# Minibinder against the ferric uptake regulation protein of Bacteria division WOR-3

Target, ferric uptake regulation protein: MRNSDSTWQRLTEHKSKHGLKTSGKRSFVINYFIEADRHFTVEELYDEIKKIRPKISYSTVYRALRLLTHCGLAYECTFADAVVRYEPAHQAEHHGHLICRRCGKIIEFENDKIERLQKNVARKYGFRVSTHKLELYGLCKKCREANKERRQ

Starting design, the first reference: MTEEEFERIAAVKLEEFAELMQRYGPTRQGFPVQDSEGNEYELVLTMELEPDQAAALRAALAAQ

Computed backbone of the complex, before any changes:
Amino acid sequence: MRNSDSTWQRLTEHKSKHGLKTSGKRSFVINYFIEADRHFTVEELYDEIKKIRPKISYSTVYRALRLLTHCGLAYECTFADAVVRYEPAHQAEHHGHLICRRCGKIIEFENDKIERLQKNVARKYGFRVSTHKLELYGLCKKCREANKERRQ
Amino acid sequence: MTEEEFERIAAVKLEEFAELMQRYGPTRQGFPVQDSEGNEYELVLTMELEPDQAAALRAALAAQ
């Protein structure tokens, strides 16, 4: 089970090791991001946090995400659309995910066949893999249905 | 996308990804894919190697 306590421990150890201090605003951003467990652009995360903390700055959100990436607590992803997205680093999740491009929802697929396929391919090519992910980006069912209703 | 469609697409793209990684060294690659209803997706594959193997691969590619 991934939980925020383990993530906070790693962040605290990193901050202590490197002598970093973090503000209450940055801590709020980090906690929100880890607990939401979704892919975000900086803009998306900023927009959500601004609803709760209206005075939050874009740069505070950006720096929080960069800190997490440096600490190994977030992955920075650039896809074919050239948009940079961040996701929380999870120690145990190597499942297939559907990530909705519209709402950001992550839908996890529990699929042992995908896990076996990844391991078999790695073994075939002699790769020793520390991390693997398989992510599917598209529209979730709810957002697809909303699009169809608008077009009709 | 059905789970069966996902499995079939993933099997093909995992092989393609492994070949690309072996030859060119990317650890993350996106592939445009469709389900049988024509819905469009991007399948993004990530495979990070253990540090010693990653270093060996980088060295081999730099020698090309």

The structures and binding effects described here are plausible, but all are computed predictions; none has been measured.

## A11V + L14K

Probably, A11V + L14K leaves the binder holding the target far less tightly than the reference does. Both positions are on the binder's first helix. In the reference, Leu14 packs against target Leu117 and Gln118, while Ala11 only grazes Leu117. The model of the edited design gives no reliable placement on the target, so its new contacts can't be read. One likely factor is the lysine, which puts a charge where a greasy side chain had met Leu117. The reference stays as it was.

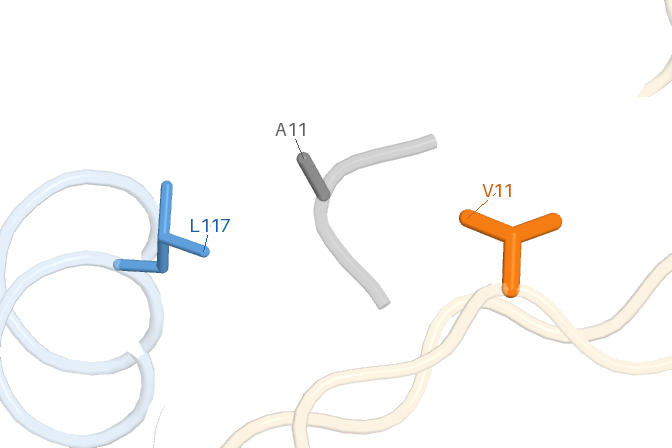
A11V near target Leu117, with the variant laid onto the earlier design's pose; the old side chain is gray, the new one orange and the target's residues blue. Here and below, any dashes link polar atoms that lie close in one sampled model; the text follows the consensus of the predictions, so the two can differ.

## V33I + E48K

Flagging V33I + E48K: probably indistinguishable from the reference. Val33, on the binder's first strand, makes only slight contact with target Leu136, and Ile33 does the same. Position 48 is on the second strand, which pairs with a target strand. Lys48 keeps the backbone hydrogen bonds to Ser130 and Thr131 and still packs on Thr131. Those bonds come from the binder's backbone, which probably explains why reversing the side chain's charge matters so little. Neither edit is kept.

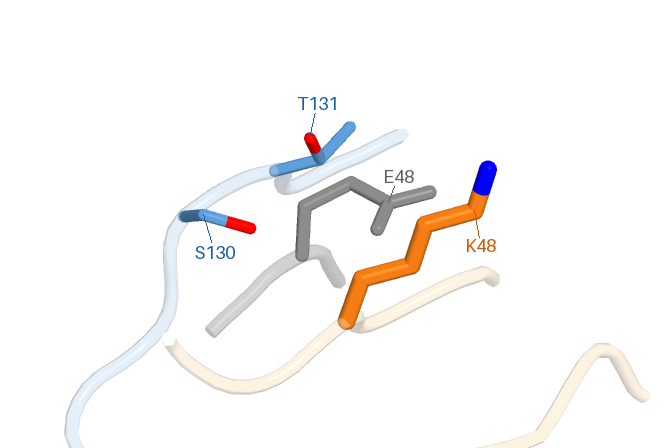
E48K beside target Ser130 and Thr131.

## A10K + Y41W

With A10K + Y41W in place, the target is predicted to be engaged far worse than by the reference. Lys10, on the first helix, still packs on target Ile114, as Ala10 did. Trp41, on the second strand, keeps Leu136, Tyr137 and Gly138 but loses Leu98. Nearby, the binder's Glu7 loses its contacts with target Asn111, including a hydrogen bond. A long, charged lysine in place of a small alanine may disturb the helix's fit, but these contacts alone don't account for so large a drop. The reference is unchanged.

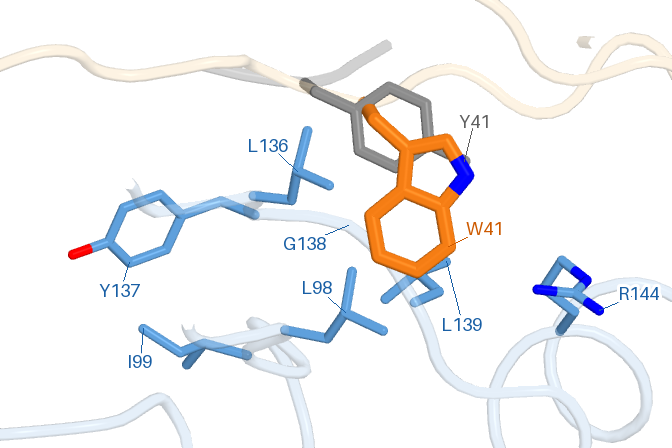
Y41W among target residues including Leu98, Leu136, Tyr137 and Gly138.

## E15L + N39E

The predicted binding outcome for E15L + N39E, with the reference as the point of comparison, is a wash. Glu15, on the first helix, forms a salt bridge with target Lys124 and a hydrogen bond to Tyr125; Leu15 has no steady contact with the target. On the second strand, Glu39 packs on target Arg144, which Asn39 hardly reaches. The new acid near an arginine may offset what is lost at position 15, though the two effects can't be separated here. The reference carries on without either edit.

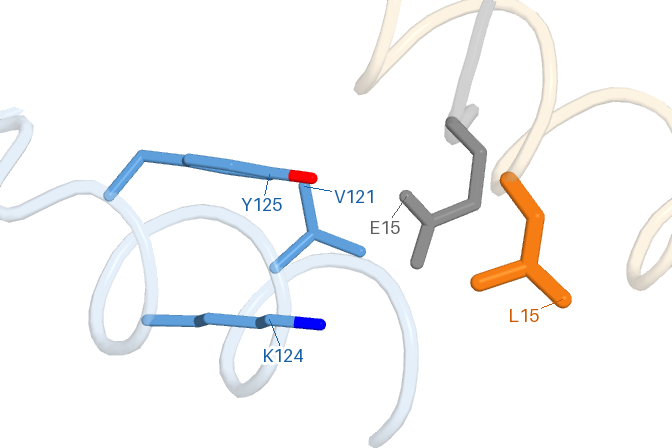
E15L near target Val121, Lys124 and Tyr125.

## E7Y + M47W

Probably, E7Y + M47W leaves the binder holding the target more tightly. On the first helix, Glu7 had a salt bridge with target Lys113 and a hydrogen bond to Asn111. Tyr7 gives these up, packs on Phe109, Lys113, Ile114 and Leu117, and hydrogen-bonds to the backbone of Glu110. On the second strand, Met47 touched only Val129, whereas Trp47 packs on Val121, Ala122, Phe127, Val129 and His132. The larger aromatic surface at 47 is a plausible source of the gain, but the edits arrive together and share the credit. Both are carried forward in the new reference.

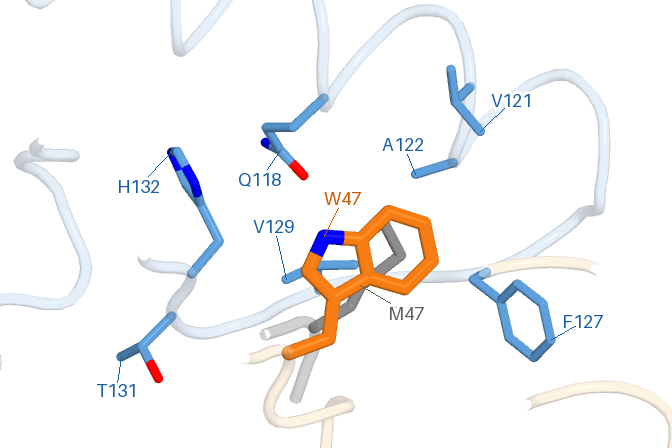
M47W among target residues including Val121, Ala122, Phe127, Val129 and His132.

## Y41L + W47T

Flagging Y41L + W47T: probably far looser than the reference. Both edits shorten aromatic side chains on the second strand. Tyr41 packs on target Leu98, Leu136, Tyr137 and Gly138, and Trp47 covers the patch from Val121 to His132. The edited design has no dependable modelled pose, so what Leu41 and Thr47 touch is unknown. Losing two broad aromatic contacts at once probably contributes, in shares that can't be assigned. Tyr41 and Trp47 stay in the reference.

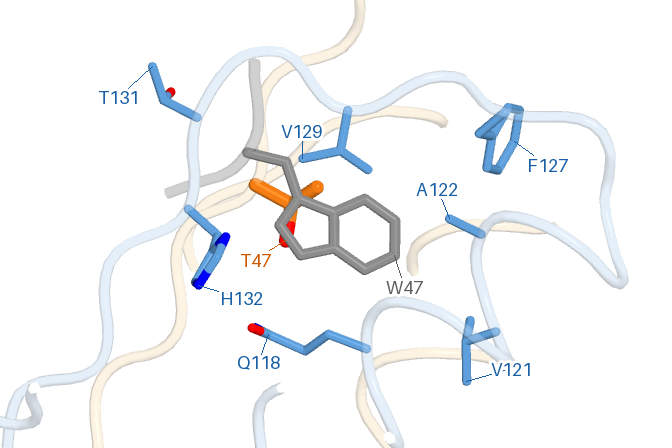
W47T among target residues including Val121, Ala122, Phe127, Val129 and His132.

## M1H + W47S

With M1H + W47S in place, the target is predicted to be engaged far worse than by the reference. Met1, in the loop before the first helix, packs on target Leu136, and Trp47 packs on Val121, Ala122, Phe127, Val129 and His132. Here too the model fails to settle on a binding pose, leaving no new contacts to compare. Serine is small and polar, so it probably can't fill the space tryptophan occupied; the histidine's part is unclear. The reference keeps Met1 and Trp47.

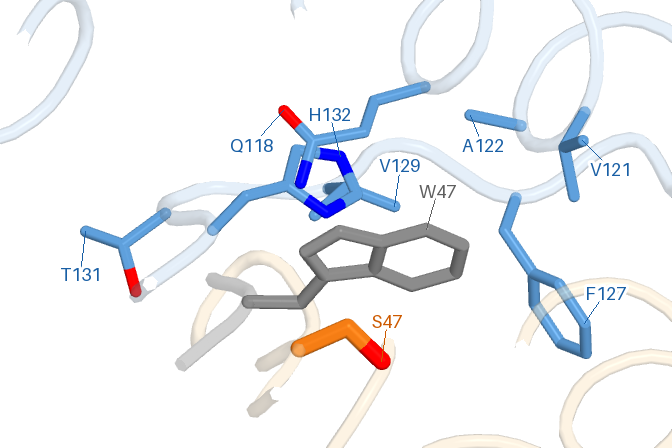
W47S among target residues including Val121, Ala122, Phe127, Val129 and His132.

## F6L + D52E

The predicted binding outcome for F6L + D52E, with the reference as the point of comparison, is a gain. On the first helix, Phe6 packs on target Phe109, Ile114, Leu134 and Leu136; Leu6 keeps all but Leu136. On the second helix, Asp52 has a salt bridge with target Arg128, while Glu52 shows no steady contact in this model. Elsewhere, the binder's Trp47 gains a hydrogen bond to Gln118, but Tyr7 loses its bond to the backbone of Glu110. The direct contacts mostly shrink, so they don't explain the improvement. Both edits enter the new reference.

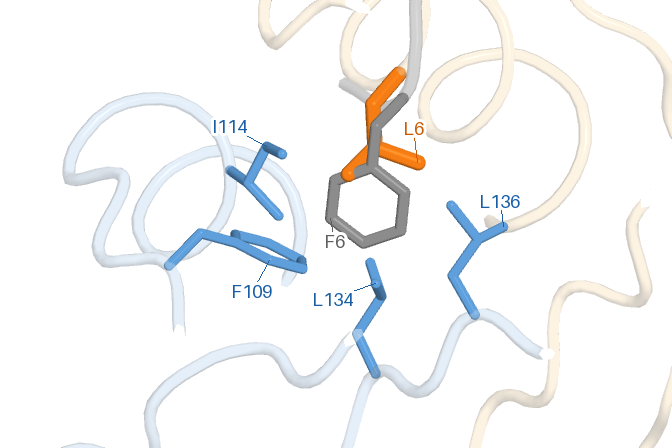
F6L near target Phe109, Ile114, Leu134 and Leu136.

## E3Q + W47R

Probably, E3Q + W47R leaves the binder holding the target far less tightly. At the start of the first helix, Gln3 gains hydrogen bonds to target Asn111 and to the backbone of Glu110, where Glu3 had made only passing contact. On the second strand, Arg47 keeps Val129 but loses Trp47's packing on Val121, Ala122, Phe127 and His132, and its hydrogen bond to Gln118. A charged side chain probably suits this largely greasy patch poorly, and the new bonds at position 3 don't make up for it. The reference is unchanged.

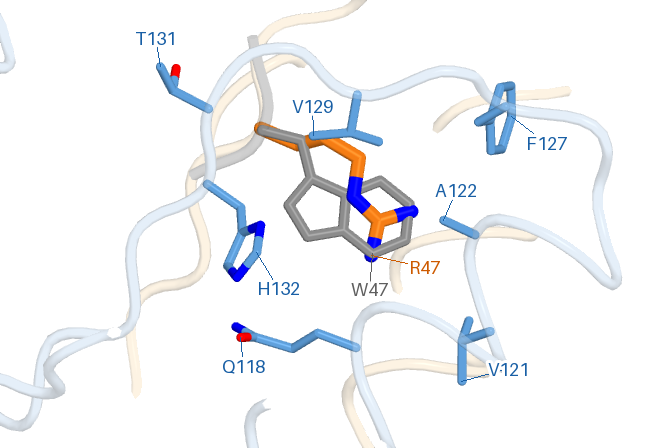
W47R among target residues including Val121, Ala122, Phe127, Val129 and His132, with the old binder laid onto the new pose.

## L6I + E48K

Flagging L6I + E48K: probably indistinguishable from the reference. Ile6 packs on target Phe109, Ile114 and Leu136, trading away Leu6's contact with Leu134. Lys48 keeps the backbone hydrogen bonds to Ser130 and Thr131 but no longer packs on Thr131. Leucine and isoleucine are similar in size and greasiness, which fits the small effect at position 6. The reference keeps Leu6 and Glu48.

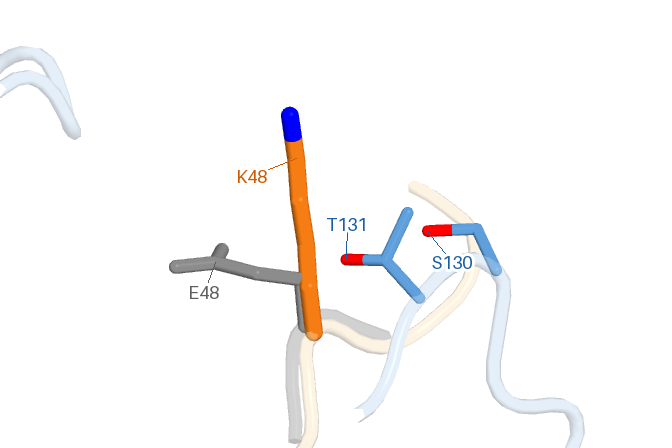
E48K beside target Ser130 and Thr131, with the old binder laid onto the new pose.

## R28K + L49F

With R28K + L49F in place, the target is predicted to be engaged worse than by the reference. Arg28, on the first strand, has a salt bridge with target Glu135; Lys28 pairs with Glu87 instead. On the second strand, Phe49 still packs on target Phe127, as Leu49 did, and its backbone gains a hydrogen bond to Ser130. The loss of the Glu135 pairing may matter, but another salt bridge replaces it, and the contacts don't settle the cause. Neither edit is kept.

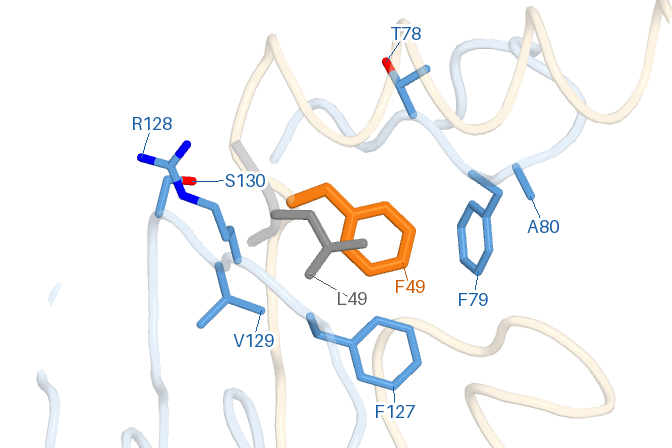
L49F among target residues including Phe127, Arg128, Val129 and Ser130, with the old binder laid onto the new pose.

## E19D + L49Y

The predicted binding outcome for E19D + L49Y, with the reference as the point of comparison, is a large loss. On the first helix, Glu19 packs on target Tyr125 and hydrogen-bonds to it; Asp19, one carbon shorter, scarcely reaches it. On the second strand, Tyr49 still packs on Phe127, as Leu49 did. Trp47 also loses its hydrogen bond to Gln118. The weaker hold on Tyr125 may contribute, but it looks too small to explain the whole drop. The reference stays put.

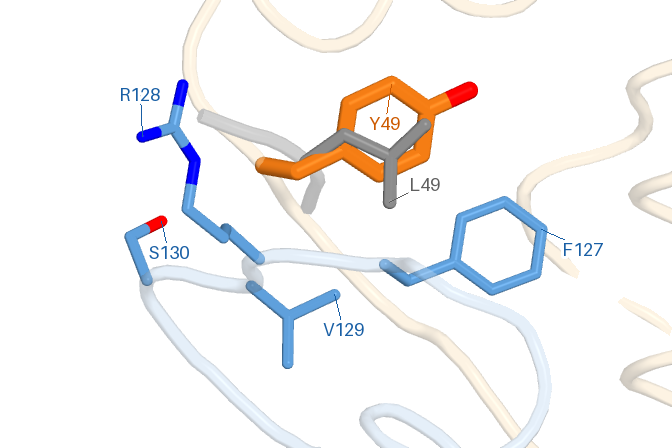
L49Y near target Phe127, Arg128, Val129 and Ser130, with the old binder laid onto the new pose.

## M21V + E48V

Probably, M21V + E48V leaves the binder holding the target just as tightly. Val21, on the first helix, packs on target Phe127, as Met21 did. On the second strand, Val48 keeps the backbone hydrogen bonds to Ser130 and Thr131 and the packing on Thr131. With these contacts preserved, little change is unsurprising, even though Trp47 loses its hydrogen bond to Gln118. The reference is unchanged.

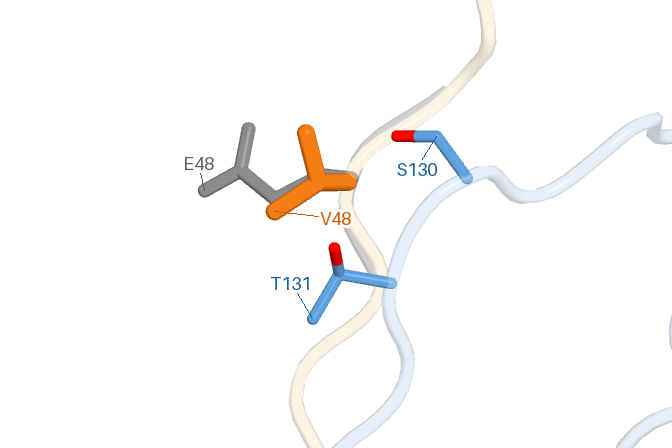
E48V beside target Ser130 and Thr131.

## Y7E + Q53S

Flagging Y7E + Q53S: probably tighter than the reference. Glu7 packs on target Asn111, Lys113 and Ile114 and regains a hydrogen bond to Asn111, while Tyr7's contact with Leu117 goes. On the second helix, Ser53 keeps a hydrogen bond to the backbone of Arg128 but gives up Gln53's bond to the backbone of Gly126 and its packing on Phe127. An acid beside Lys113 is a sensible charge match and may help, though the serine's share is unknown. Both edits go into the new reference, returning position 7 to its original glutamate.

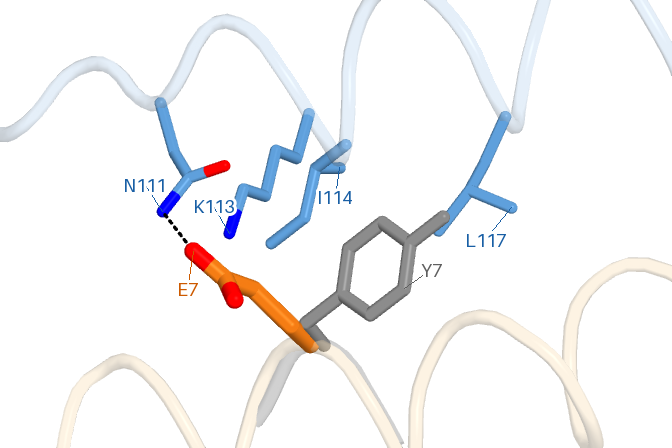
Y7E near target Asn111, Lys113, Ile114 and Leu117.

## L6M + E15H

With L6M + E15H in place, the target is predicted to be engaged as well as by the reference. Met6 packs on target Phe109 and Ile114, just as Leu6 does. His15 packs on Val121 and Tyr125 but loses Glu15's salt bridge with Lys124 and hydrogen bond to Tyr125. Methionine is another flexible, greasy side chain, so its fit at position 6 is no surprise; the polar contacts at 15 appear to add little. Neither edit is carried forward.

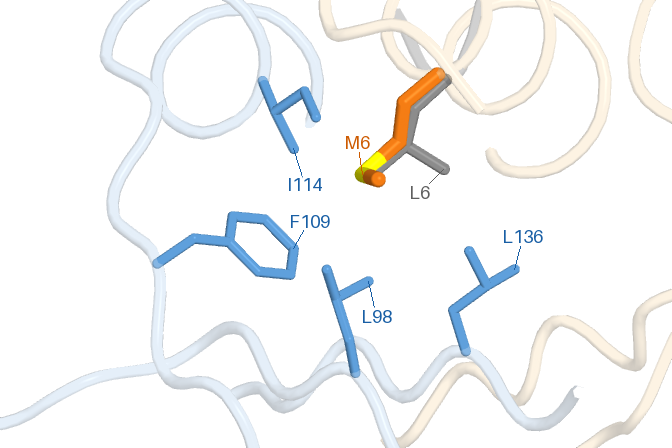
L6M near target Leu98, Phe109, Ile114 and Leu136.

## E7L + E50A

The predicted binding outcome for E7L + E50A, with the reference as the point of comparison, is a loss. Leu7 still packs on target Lys113 and Ile114 but drops the hydrogen bond to Asn111. In the loop after the second strand, Ala50 keeps the backbone pairing with Arg128 but loses Glu50's salt bridge with it. Removing two acids that sit beside basic target residues probably costs binding, with no way to divide the blame. The reference keeps both glutamates.

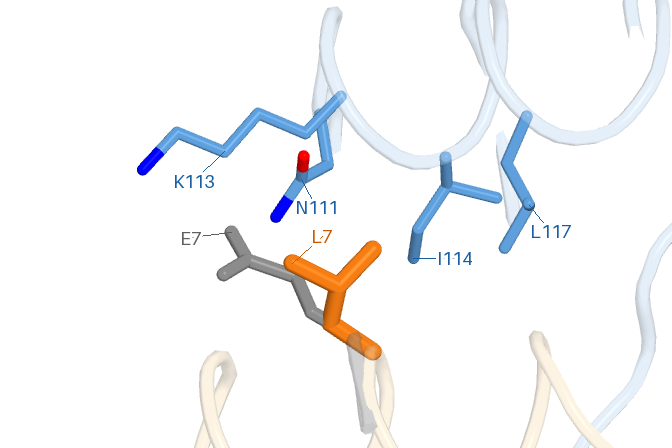
E7L near target Asn111, Lys113, Ile114 and Leu117.

## M21V + E52D

Probably, M21V + E52D leaves the binder holding the target just as tightly. Val21 again packs on target Phe127, and Asp52 keeps Glu52's salt bridge with Arg128. Trp47 no longer packs on Gln118 or Val121, and Glu50 loses its salt bridge with Arg128. The like-for-like swaps probably explain the small effect. The reference stands.

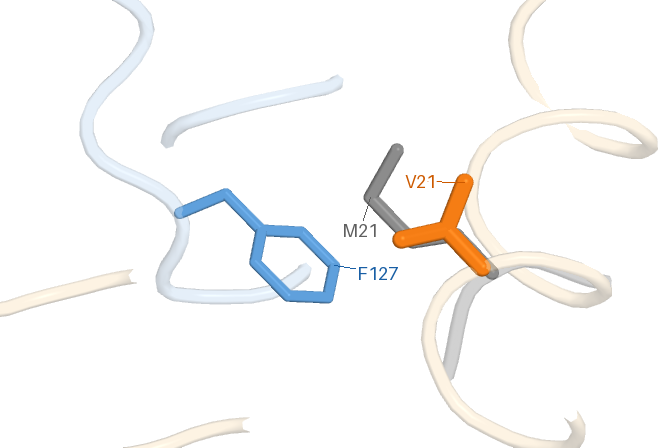
M21V beside target Phe127.

## Final design

The best design overall is the reference set by Y7E + Q53S. It differs from the start by F6L, M47W, D52E and Q53S, and is predicted to bind far better.

Final design: MTEEELERIAAVKLEEFAELMQRYGPTRQGFPVQDSEGNEYELVLTWELEPESAAALRAALAAQ

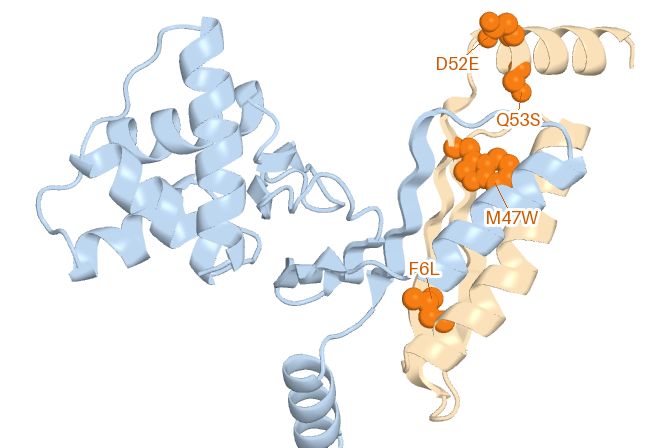
The whole final complex, with the target pale blue, the binder pale orange and the side chains that differ from the start shown as orange spheres.

## What this target wants from a binder

The predictions favor a wide aromatic side chain at position 47, over target Val121, Ala122, Phe127, Val129 and His132. Tryptophan arrives with a gain, and threonine, serine and arginine there all come with large losses, though always alongside a second edit.

On the first helix, they favor a greasy residue at position 6, where leucine, isoleucine and methionine look interchangeable. Glutamate suits position 7, near Asn111 and Lys113: its return accompanies a gain and its replacement by leucine a loss, each time with a partner edit. Leu14 and Glu19 are best left alone, as are Tyr41 and Leu49 on the second strand, because every edit tried at these positions belongs to a losing pair.

Other positions are more forgiving. Position 48 accepts glutamate, lysine or valine while the backbone pairing holds, position 21 accepts valine, and position 15 accepts leucine or histidine despite the lost salt bridge. An acid at 52 can meet Arg128, whether aspartate or glutamate.

The things to avoid are small or charged side chains at 47 and, more tentatively, lysine at 10 or 14 on the helix face that meets Ile114 and Leu117.